The target is a putative pterin-4-alpha-carbinolamine dehydratase from Bacillales.

Target sequence: MERLSDEQVQQELDKLPNWKLVDEKWIRRRYKFKDYLDGVEFVRKVAEYAESKNHHPNIAIDYKVVTLKISSWEMRGLTDLDFEMVHHFDELYEG

Starting antibody Fv, numbered sequentially along each chain: VH: QITLKESGPTLVKPTQTLTLTCTVSGFSLTSYFVHWIRQPPGKALEWLGVIYGYGATQYNAAFMSRLTITKDNSKNQVVLTMNNMDPVDTATYYCARSDYSIDAFDYWGQGTLVTVSS VL: DIQMTQSPSSLSASVGDRVTITCKASQDVGKYLAWYQQKPGKAPKLLIYDGSNRYTGVPDRFSGSGYGTDFTFTISSLQPEDIATYFCQQYLEVLYTFGQGTKLEIK

Computed backbone of the complex, before any changes:
């Protein structure tokens, strides 16, 4: 996987209105839940998917809000894999 | 001392392009994000968009067809360009900063009133 | 979009009074709510973030509470310099949205 250019990152972000560019080359989304345990179950699904890709987001649970933050740290930026995975995270959230 | 200051025209005719400059001091534009926010008279503040440290942008969808935010890190300047101005765009325009850890706006400019009229 | 509604839109109080302003979100925003003070002719100032945390240098008389949809901002003992408009902002989602503001006056 190669690091995406700034133009490529902008194009991918345009498709992802719920994701924010943070901390240089990280992207982040917050997911809200009615019940705490639904958030924990979402994290379980995210973790299984991340393990299958051997690429892992930062995961934080703050009661009924789950925050996912992802980057290709070794590439010092964002890659196609990062964007592929965040689209899947959004699919897992929406059901 | 962290400061932001908006500058540009205070009167614009309908259909013209507005260009506002936010000049910052006391922080690096590569480490912090700068937002544009406006307040029409008697109405709530409206978020317009952000430019990130590496120059990526995100915009409020209601404005994205006529809004561009750019910056020059070496000049400490962030520029708002808004095309096809209309009297409903009359507002006080602010620039404000956020960092990557707190999404709230910890420092704001004093704002500049832009009136759009014939 | 997450709509933010403040109550009241204006109020008058005496020095030393306890003042309470509320902010209601149309959707659950978790803790991700800030409160700002804007004095006439001045830049807004961040007072409270994450629902209840005072920003650096903010006096102890200012506080916030709440989670989800219902948030409260309190001035425990009103001072003359607190004449301002106060507004809330959600930042759970990137399309940041603001309350319409509460104008606070001294009797």
């Amino acid at each position: 996987m190669e690091r995406l250019s700034d133009e490529q990152v902008q194009q991918e972000l345009d498709k992802l209105p719920n994701w924010k560019l943070v901390d240089e080359k990280w992207i982040r989304r917050r997911y809200k839940f009615k019940d705490y345990l639904d958030g924990v179950e979402f994290v379980r699904k995210v973790a299984e998917y991340a393990e299958s890709k051997n690429h892992h987001p930062n995961i934080a649970i703050d009661y009924k809000v789950v925050t996912l933050k992802i980057s290709s740290w070794e590439m010092r930026g964002l890659t196609d894999l990062d964007f592929e995975m965040v689209h899947h995270f959004d699919e897992l959230y929406e059901g | 001392q962290i400061t932001l200051k908006e500058s540009g025209p205070t009167l614009v005719k309908p259909t013209q392009t507005l260009t506002l400059t936010c000049t910052v001091s006391g922080f690096s534009l590569t480490s912090y994000f700068v937002h544009w926010i406006r307040q029409p008279p008697g109405k709530a503040l409206e978020w317009l968009g952000v430019i990130y440290g590496y120059g990526a942008t995100q915009y409020n969808a209601a404005f994205m067809s006529r809004l561009t935010i750019t910056k020059d890190n070496s000049k400490n300047q962030v520029v708002l360009t808004m095309n096809n101005m209309d009297p409903v765009d009359t507002a006080t325009y602010y620039c404000a900063r956020s960092d990557y850890s707190i999404d709230a706006f910890d420092y704001w400019g004093q704002g500049t009133l832009v009136t759009v009229s014939s | 979009d997450i709509q933010m509604t403040q109550s009241p839109s204006s109020l008058s109080a005496s020095v030393g009074d306890r003042v309470t302003i509320t902010c209601k979100a149309s959707q659950d925003v978790g803790k991700y709510l800030a409160w700002y003070q804007q004095k006439p002719g001045k830049a807004p100032k961040l007072l409270i973030y994450d629902g209840s945390n005072r920003y650096t240098g903010v006096p102890d008389r200012f506080s916030g509470s709440g989670y989800g949809t219902d948030f409260t901002f309190t001035i425990s003992s009103l001072q003359p310099e607190d004449i301002a408009t106060y507004f809330c902002q959600q930042y759970l989602e990137v399309l940041y949205t603001f309350g319409q503001g509460t104008k606070l006056e001294i009797k």

All the structures and binding effects described here are computed, and none has been measured.

Round 1 swaps VH tyrosine 54 to isoleucine, which yields a far tighter predicted binder. In CDR-H2, the tyrosine rests against only target Glu24. Isoleucine keeps that contact and also reaches target Asp6, Val9 and Leu21. A branched aliphatic side chain probably suits the nonpolar surface of Val9 and Leu21 better than a flat ring with a polar tip. This variant becomes the reference, the best design so far and the one the next swap is made on.

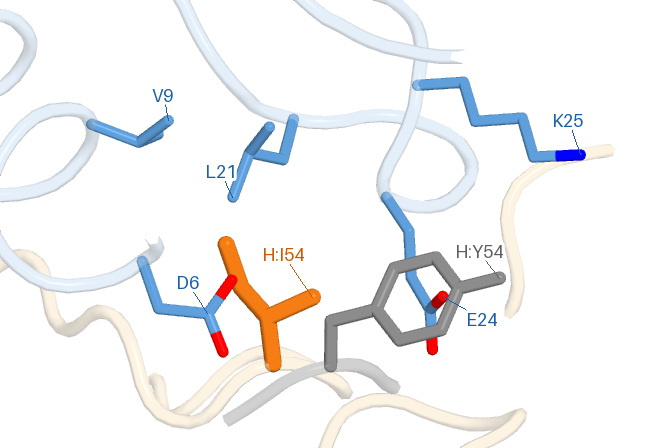
VH tyrosine 54 to isoleucine, with the old side chain gray, the new one orange, and target Asp6, Val9, Leu21 and Glu24 blue. Here and below, any dashes link polar atoms that lie close in one sampled model; the discussion ignores those that don't recur across predictions.

In round 2, what VH serine 98 to leucine does to modelled binding is strengthen it. The serine, in CDR-H3, has no lasting contact with the target, and leucine only grazes target Lys20. Elsewhere, VH Ala56 now meets target Gln10 and VL Val94 meets target Asn18, so the benefit may be indirect, through how the Fv seats itself. The leucine is carried forward.

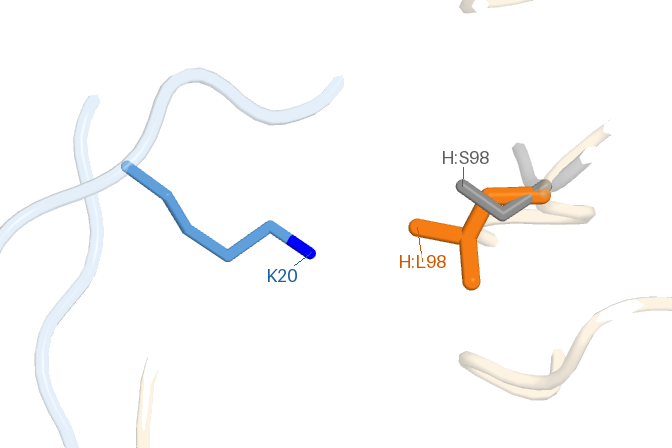
VH serine 98 to leucine, shown with target Lys20.

If the reference is edited by VH alanine 56 to leucine, as in round 3, it is expected to bind less strongly. This CDR-H2 alanine touches target Gln10. Leucine adds target Asp6 and Val9, and VH Tyr52 gains a hydrogen bond to the backbone of target Leu21. However, VH Ile54 loses its hold on Val9, which suggests that the two side chains compete for one patch. Alanine stays.

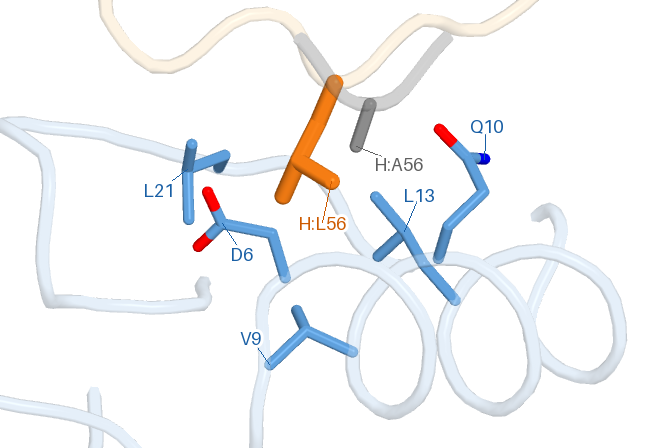
VH alanine 56 to leucine, with target Asp6, Val9, Gln10, Leu13 and Leu21.

Predicted affinity after round 4, VH phenylalanine 33 to leucine, is reduced. The CDR-H1 ring lies against target Val22 and Asp23, whereas leucine just brushes target Glu24. The swap seems to give up packing and get nothing in return, so the reference is unchanged.

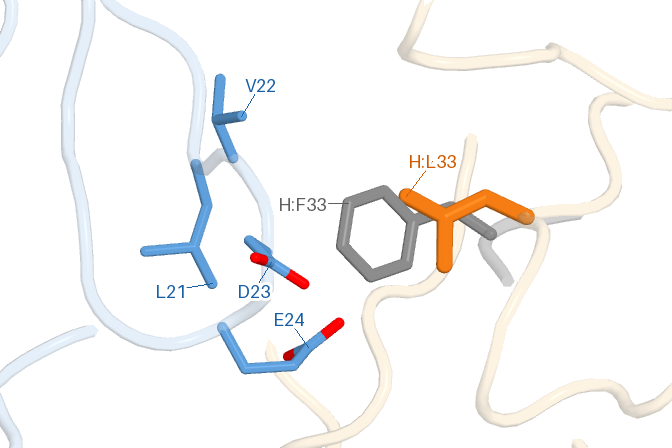
VH phenylalanine 33 to leucine, beside target Leu21, Val22, Asp23 and Glu24.

In round 5, VH glutamine 58 to aspartate sharply reduces computed binding. The glutamine, in CDR-H2, hydrogen-bonds to the backbone of target Trp19. Aspartate instead forms a salt bridge with target Lys20, while VH Asp103 loses its own bridge to that lysine. VL Glu93 also parts from target Lys32, and VL Val94 from target Asn18. New contacts from VH Phe33 to target Leu21 and from VL Tyr32 to target Asp62 apparently cannot compensate. A new salt bridge can be a poor trade when its partner is already engaged, and this swap is dropped.

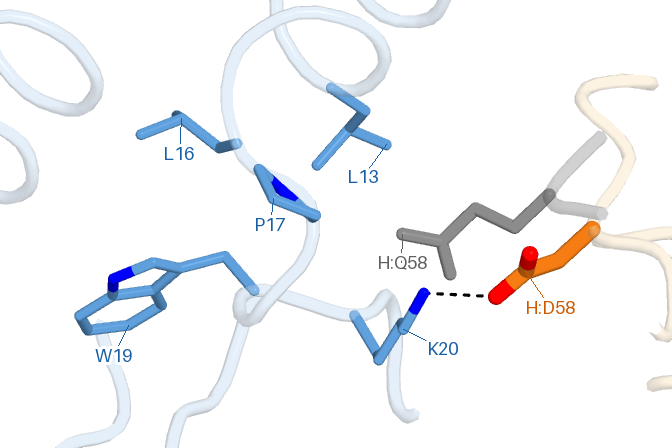
VH glutamine 58 to aspartate, with target Leu13, Leu16, Pro17, Trp19 and Lys20.

Round 6, VH alanine 56 to serine, yields a far looser binder in the prediction. Both residues sit against target Gln10, so the contacts do not explain the drop. One possibility is that the hydroxyl is partly buried without a good hydrogen-bond partner. The reference keeps alanine.

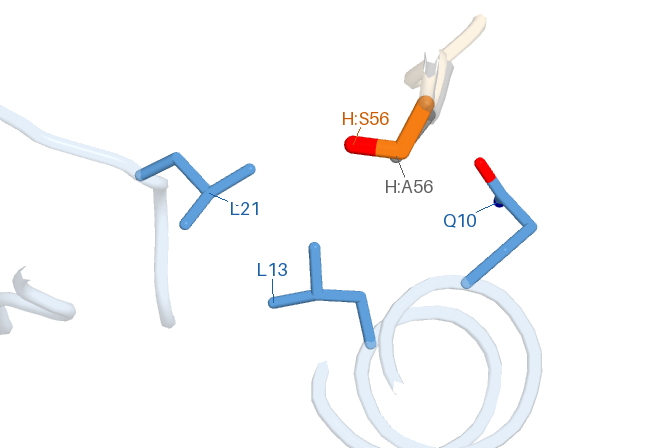
VH alanine 56 to serine, near target Gln10, Leu13 and Leu21.

Round 7 combines VH tyrosine 100 to aspartate with VL leucine 92 to valine, and their predicted effect is to strengthen binding. In CDR-H3, the tyrosine leans on target Asp23. Aspartate touches target Val22 and hydrogen-bonds to the Asp23 backbone, despite lying near that residue's negative charge. In CDR-L3, valine keeps leucine's contacts with target Arg30 and Lys32 but no longer reaches Val65. This round alone cannot assign the credit, and both swaps enter the reference.

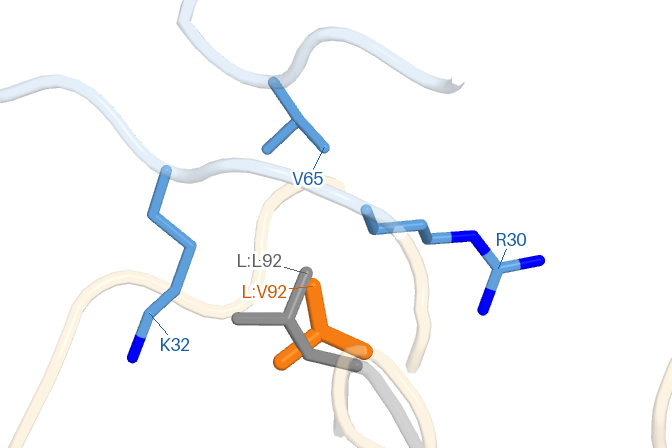
VL leucine 92 to valine, with target Arg30, Lys32 and Val65.

If VL valine 92 goes back to leucine, as in round 8, the Fv is expected to bind about as strongly. Leucine recovers the contact with target Val65 to no evident benefit. That points to VH Asp100 as the source of the previous gain, perhaps through its hydrogen bond to the target backbone. Valine remains in the reference.

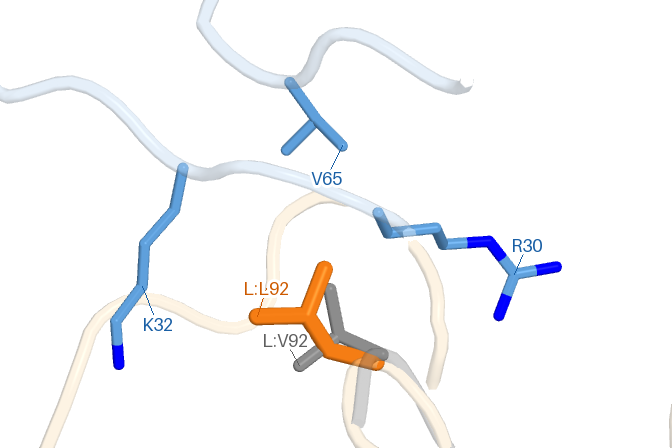
VL valine 92 to leucine, with target Arg30, Lys32 and Val65.

Modelled affinity after round 9, VL glutamate 93 to aspartate, is essentially unchanged. Either acid at this CDR-L3 position forms a salt bridge with target Lys32, whose long, flexible side chain can presumably adjust to a shorter partner. Glutamate is retained.

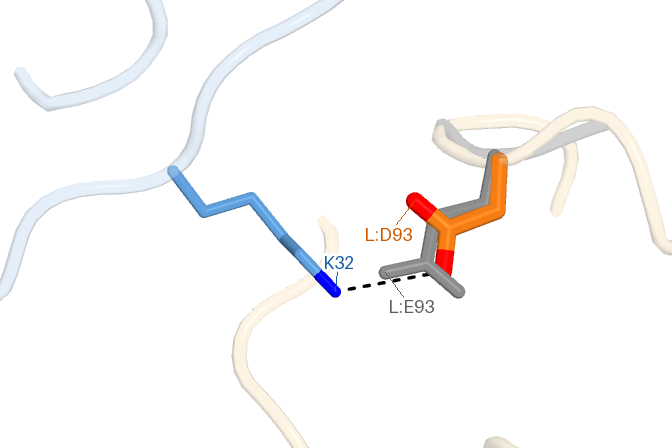
VL glutamate 93 to aspartate, next to target Lys32.

In round 10, VH serine 31 to leucine together with VH threonine 57 to asparagine reduces predicted binding. Position 31, in CDR-H1, loses its faint touch on target Glu24. In CDR-H2, threonine hydrogen-bonds to target Gln10 through both backbone and side chain, and asparagine keeps only the backbone bond. That loss is a plausible cost, even though VH Tyr52 picks up a bond to the backbone of target Leu21, but the two swaps cannot be separated. Neither is kept.

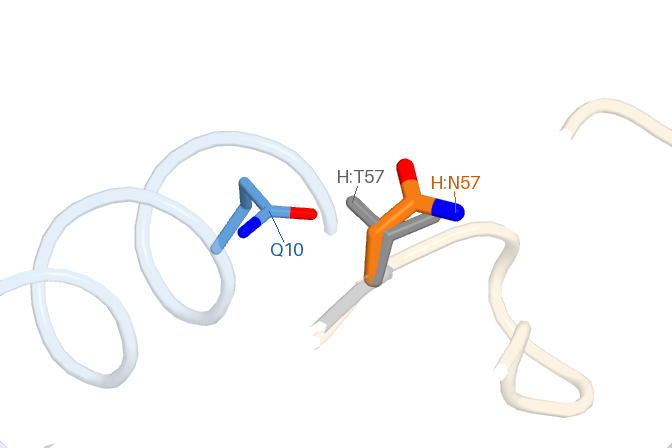
VH threonine 57 to asparagine, shown with target Gln10.

Round 11 applies VH glutamine 58 to phenylalanine and VL aspartate 28 to tyrosine, yielding a much looser computed binder. Beforehand, the glutamine bonds to the backbone of target Trp19, and the CDR-L1 aspartate only skims target Lys32 and Lys64. The variant cannot be placed reliably on the target, so its contacts are unknown. A phenylalanine side chain cannot make glutamine's hydrogen bond, which would fit round 5, although the VL swap may contribute too. Both are discarded.

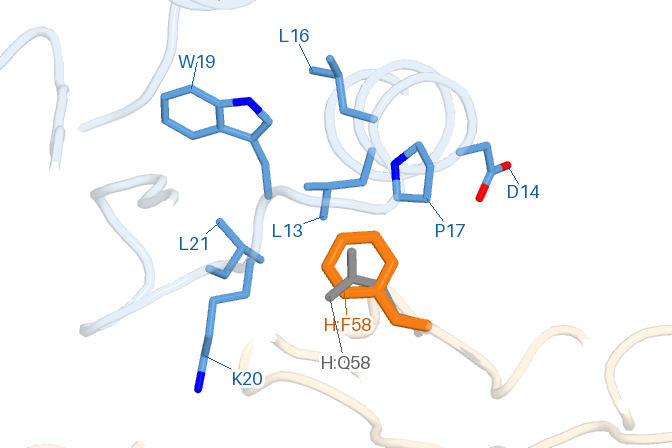
VH glutamine 58 to phenylalanine, with the variant laid onto the earlier design's pose near target Leu13, Pro17, Trp19 and Lys20.

What VH glycine 53 to leucine does to predicted binding in round 12 is weaken it. The glycine makes no consistent target contact, while leucine reaches target Glu24 and VH Phe33 gains contact with target Leu21. These additions do not account for the result. Glycine allows backbone angles that other residues resist, and CDR-H2 may need that freedom. It stays in place.

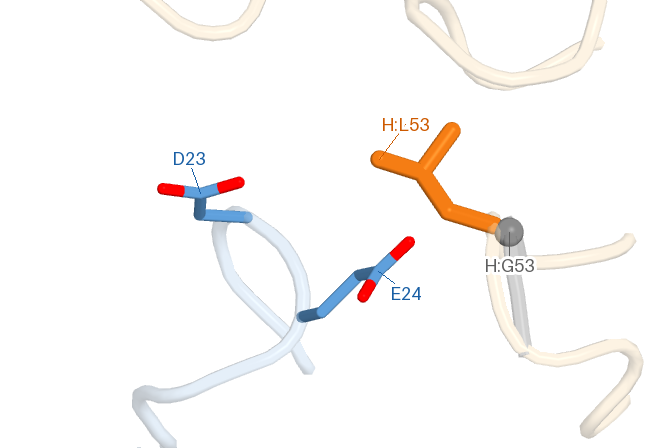
VH glycine 53 to leucine, beside target Asp23 and Glu24.

If the reference takes VH aspartate 103 to lysine, the swap in round 13, it is predicted to bind far less strongly. This CDR-H3 aspartate forms salt bridges with target Lys20, Arg28 and Arg30. No dependable bound arrangement emerges for the variant, but the likely trouble is that lysine removes those bridges and brings a positive charge to an already positive cluster. Aspartate is kept.

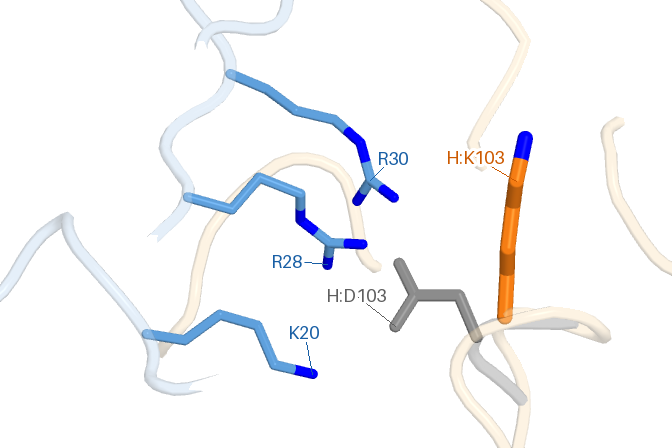
VH aspartate 103 to lysine, with target Lys20, Arg28 and Arg30.

Expected affinity after round 14, VL tyrosine 32 to glutamate, is lower. The CDR-L1 ring lies against target Arg30 and Val65. Glutamate still touches Arg30 and forms a salt bridge with it, but it loses Val65 and comes close to the negative charge of target Asp62. Lost packing and repulsion probably outweigh the new ion pair, and the tyrosine remains.

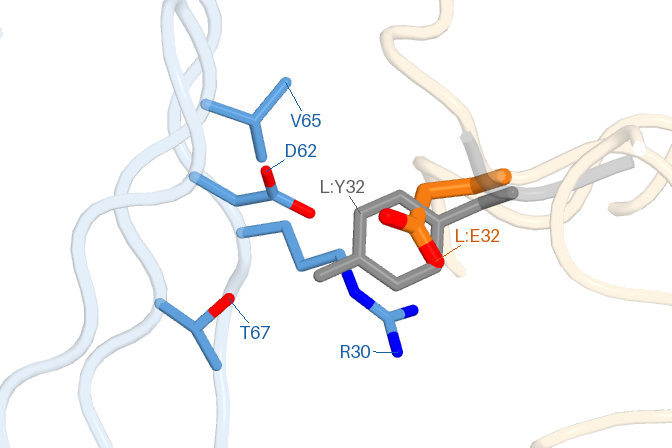
VL tyrosine 32 to glutamate, with target Arg30, Asp62, Val65 and Thr67.

In round 15, VH tyrosine 52 to tryptophan greatly reduces modelled binding. The CDR-H2 tyrosine sits on target Lys20 and Leu21. Tryptophan keeps both, reaches target Leu13 and hydrogen-bonds to the Leu21 backbone, while VH Gln58 gains a bond to the backbone of target Pro17. Nothing in these contacts explains the loss, though the larger ring may strain the fit. The swap is not carried forward.

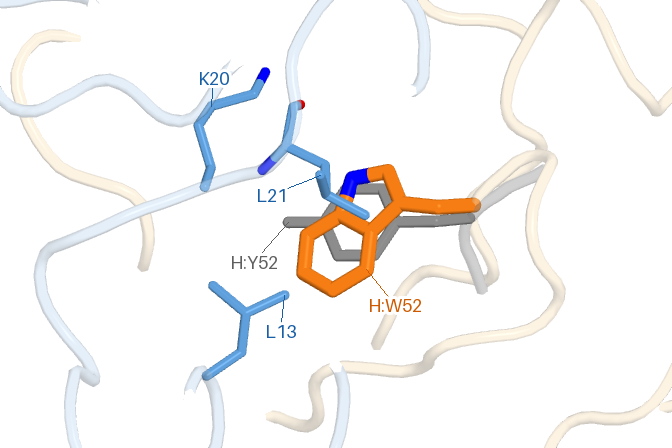
VH tyrosine 52 to tryptophan, near target Leu13, Lys20 and Leu21.

Round 16, VH phenylalanine 33 to serine, yields a tighter predicted binder. In the current reference the ring makes only glancing contact with target Leu21 and Glu24, and serine itself hardly meets Glu24. The gains are among its neighbors: the backbones of VH Gly53 and Ile54 now hydrogen-bond to Glu24, and VH Asp100 settles against target Asp23. A small, neutral side chain may leave room for these contacts, which the bulkier leucine of round 4 might not. Serine joins the reference.

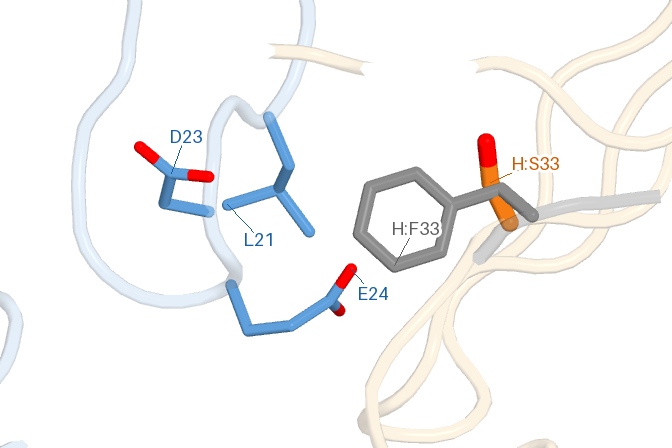
VH phenylalanine 33 to serine, with target Leu21, Asp23 and Glu24.

In round 17, the computed effect of VH serine 33 to aspartate is to weaken binding severely. The light touch moves from target Glu24 to target Lys20 and Leu21, and the neighboring contacts gained in round 16 all disappear. Small size alone is evidently not enough, and a negative charge probably sits badly near target Asp23 and Glu24. Serine stays.

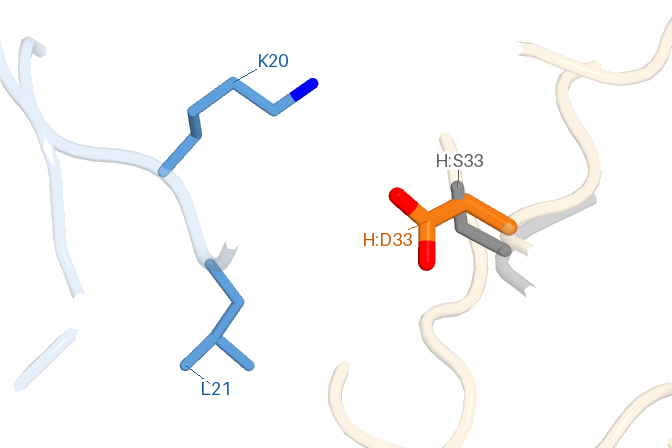
VH serine 33 to aspartate, beside target Lys20 and Leu21.

If the Fv is edited by VH alanine 56 to tyrosine, as in round 18, it is expected to bind less strongly. Alanine now only brushes target Gln10, Leu13 and Leu21. Tyrosine presses against Gln10 and Leu13 and hydrogen-bonds to the Leu13 backbone, but VH Thr57 loses its bonds to Gln10 and VH Asp100 its packing against target Asp23. As with leucine here, a larger residue seems to gain contacts at the expense of others, so alanine is retained.

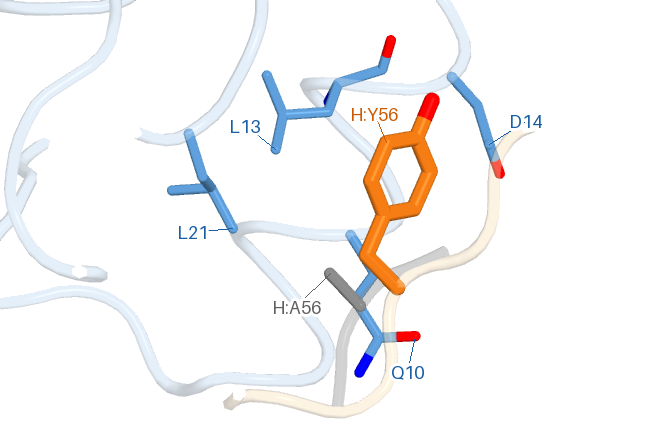
VH alanine 56 to tyrosine, with target Gln10, Leu13, Asp14 and Leu21.

The best design overall is the reference from round 16, which carries VH Ser33, Ile54, Leu98 and Asp100 along with VL Val92. It is predicted to bind far better than the start, and its interface is modelled with confidence.

Final sequence: VH: QITLKESGPTLVKPTQTLTLTCTVSGFSLTSYSVHWIRQPPGKALEWLGVIYGIGATQYNAAFMSRLTITKDNSKNQVVLTMNNMDPVDTATYYCARLDDSIDAFDYWGQGTLVTVSS VL: DIQMTQSPSSLSASVGDRVTITCKASQDVGKYLAWYQQKPGKAPKLLIYDGSNRYTGVPDRFSGSGYGTDFTFTISSLQPEDIATYFCQQYVEVLYTFGQGTKLEIK

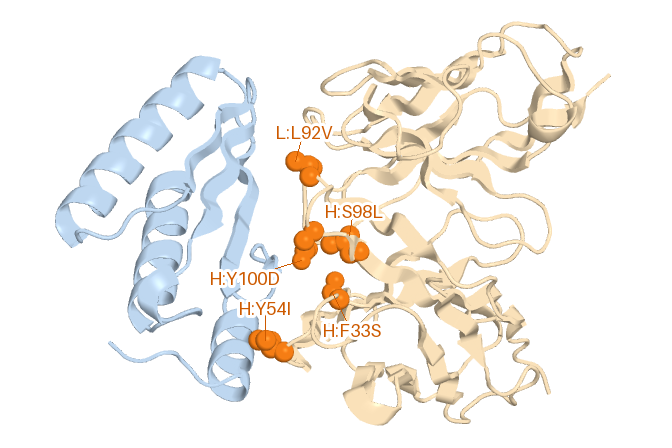
The whole final complex, with the target pale blue, the binder pale orange and the side chains that differ from the start as orange spheres.

For this target, the predictions favor a binder that meets the basic cluster of Lys20, Arg28 and Arg30 with an acid at VH 103. They also favor side chains that hydrogen-bond to the target's backbone, namely glutamine at VH 58 for Trp19 and aspartate at VH 100 for Asp23. The rest of CDR-H2 does best with tyrosine at VH 52, glycine at 53, a branched hydrophobic residue at 54 against target Val9 and Leu21, alanine at 56, and probably threonine at 57 for target Gln10. A small, uncharged residue at VH 33 and leucine at VH 98 appear to help indirectly.

On the VL side, the predictions prefer tyrosine at 32 over target Arg30 and Val65. CDR-L3 is more tolerant, taking valine or leucine at VL 92 and either acid at VL 93 opposite target Lys32.

The predictions argue against a positive charge at VH 103, acids at VH 33, VH 58 or VL 32, extra bulk at VH 52, 53 or 56, and serine at VH 56. Several of those swaps add contacts and still lower predicted affinity, so weigh any new contact against what it may displace or strain nearby.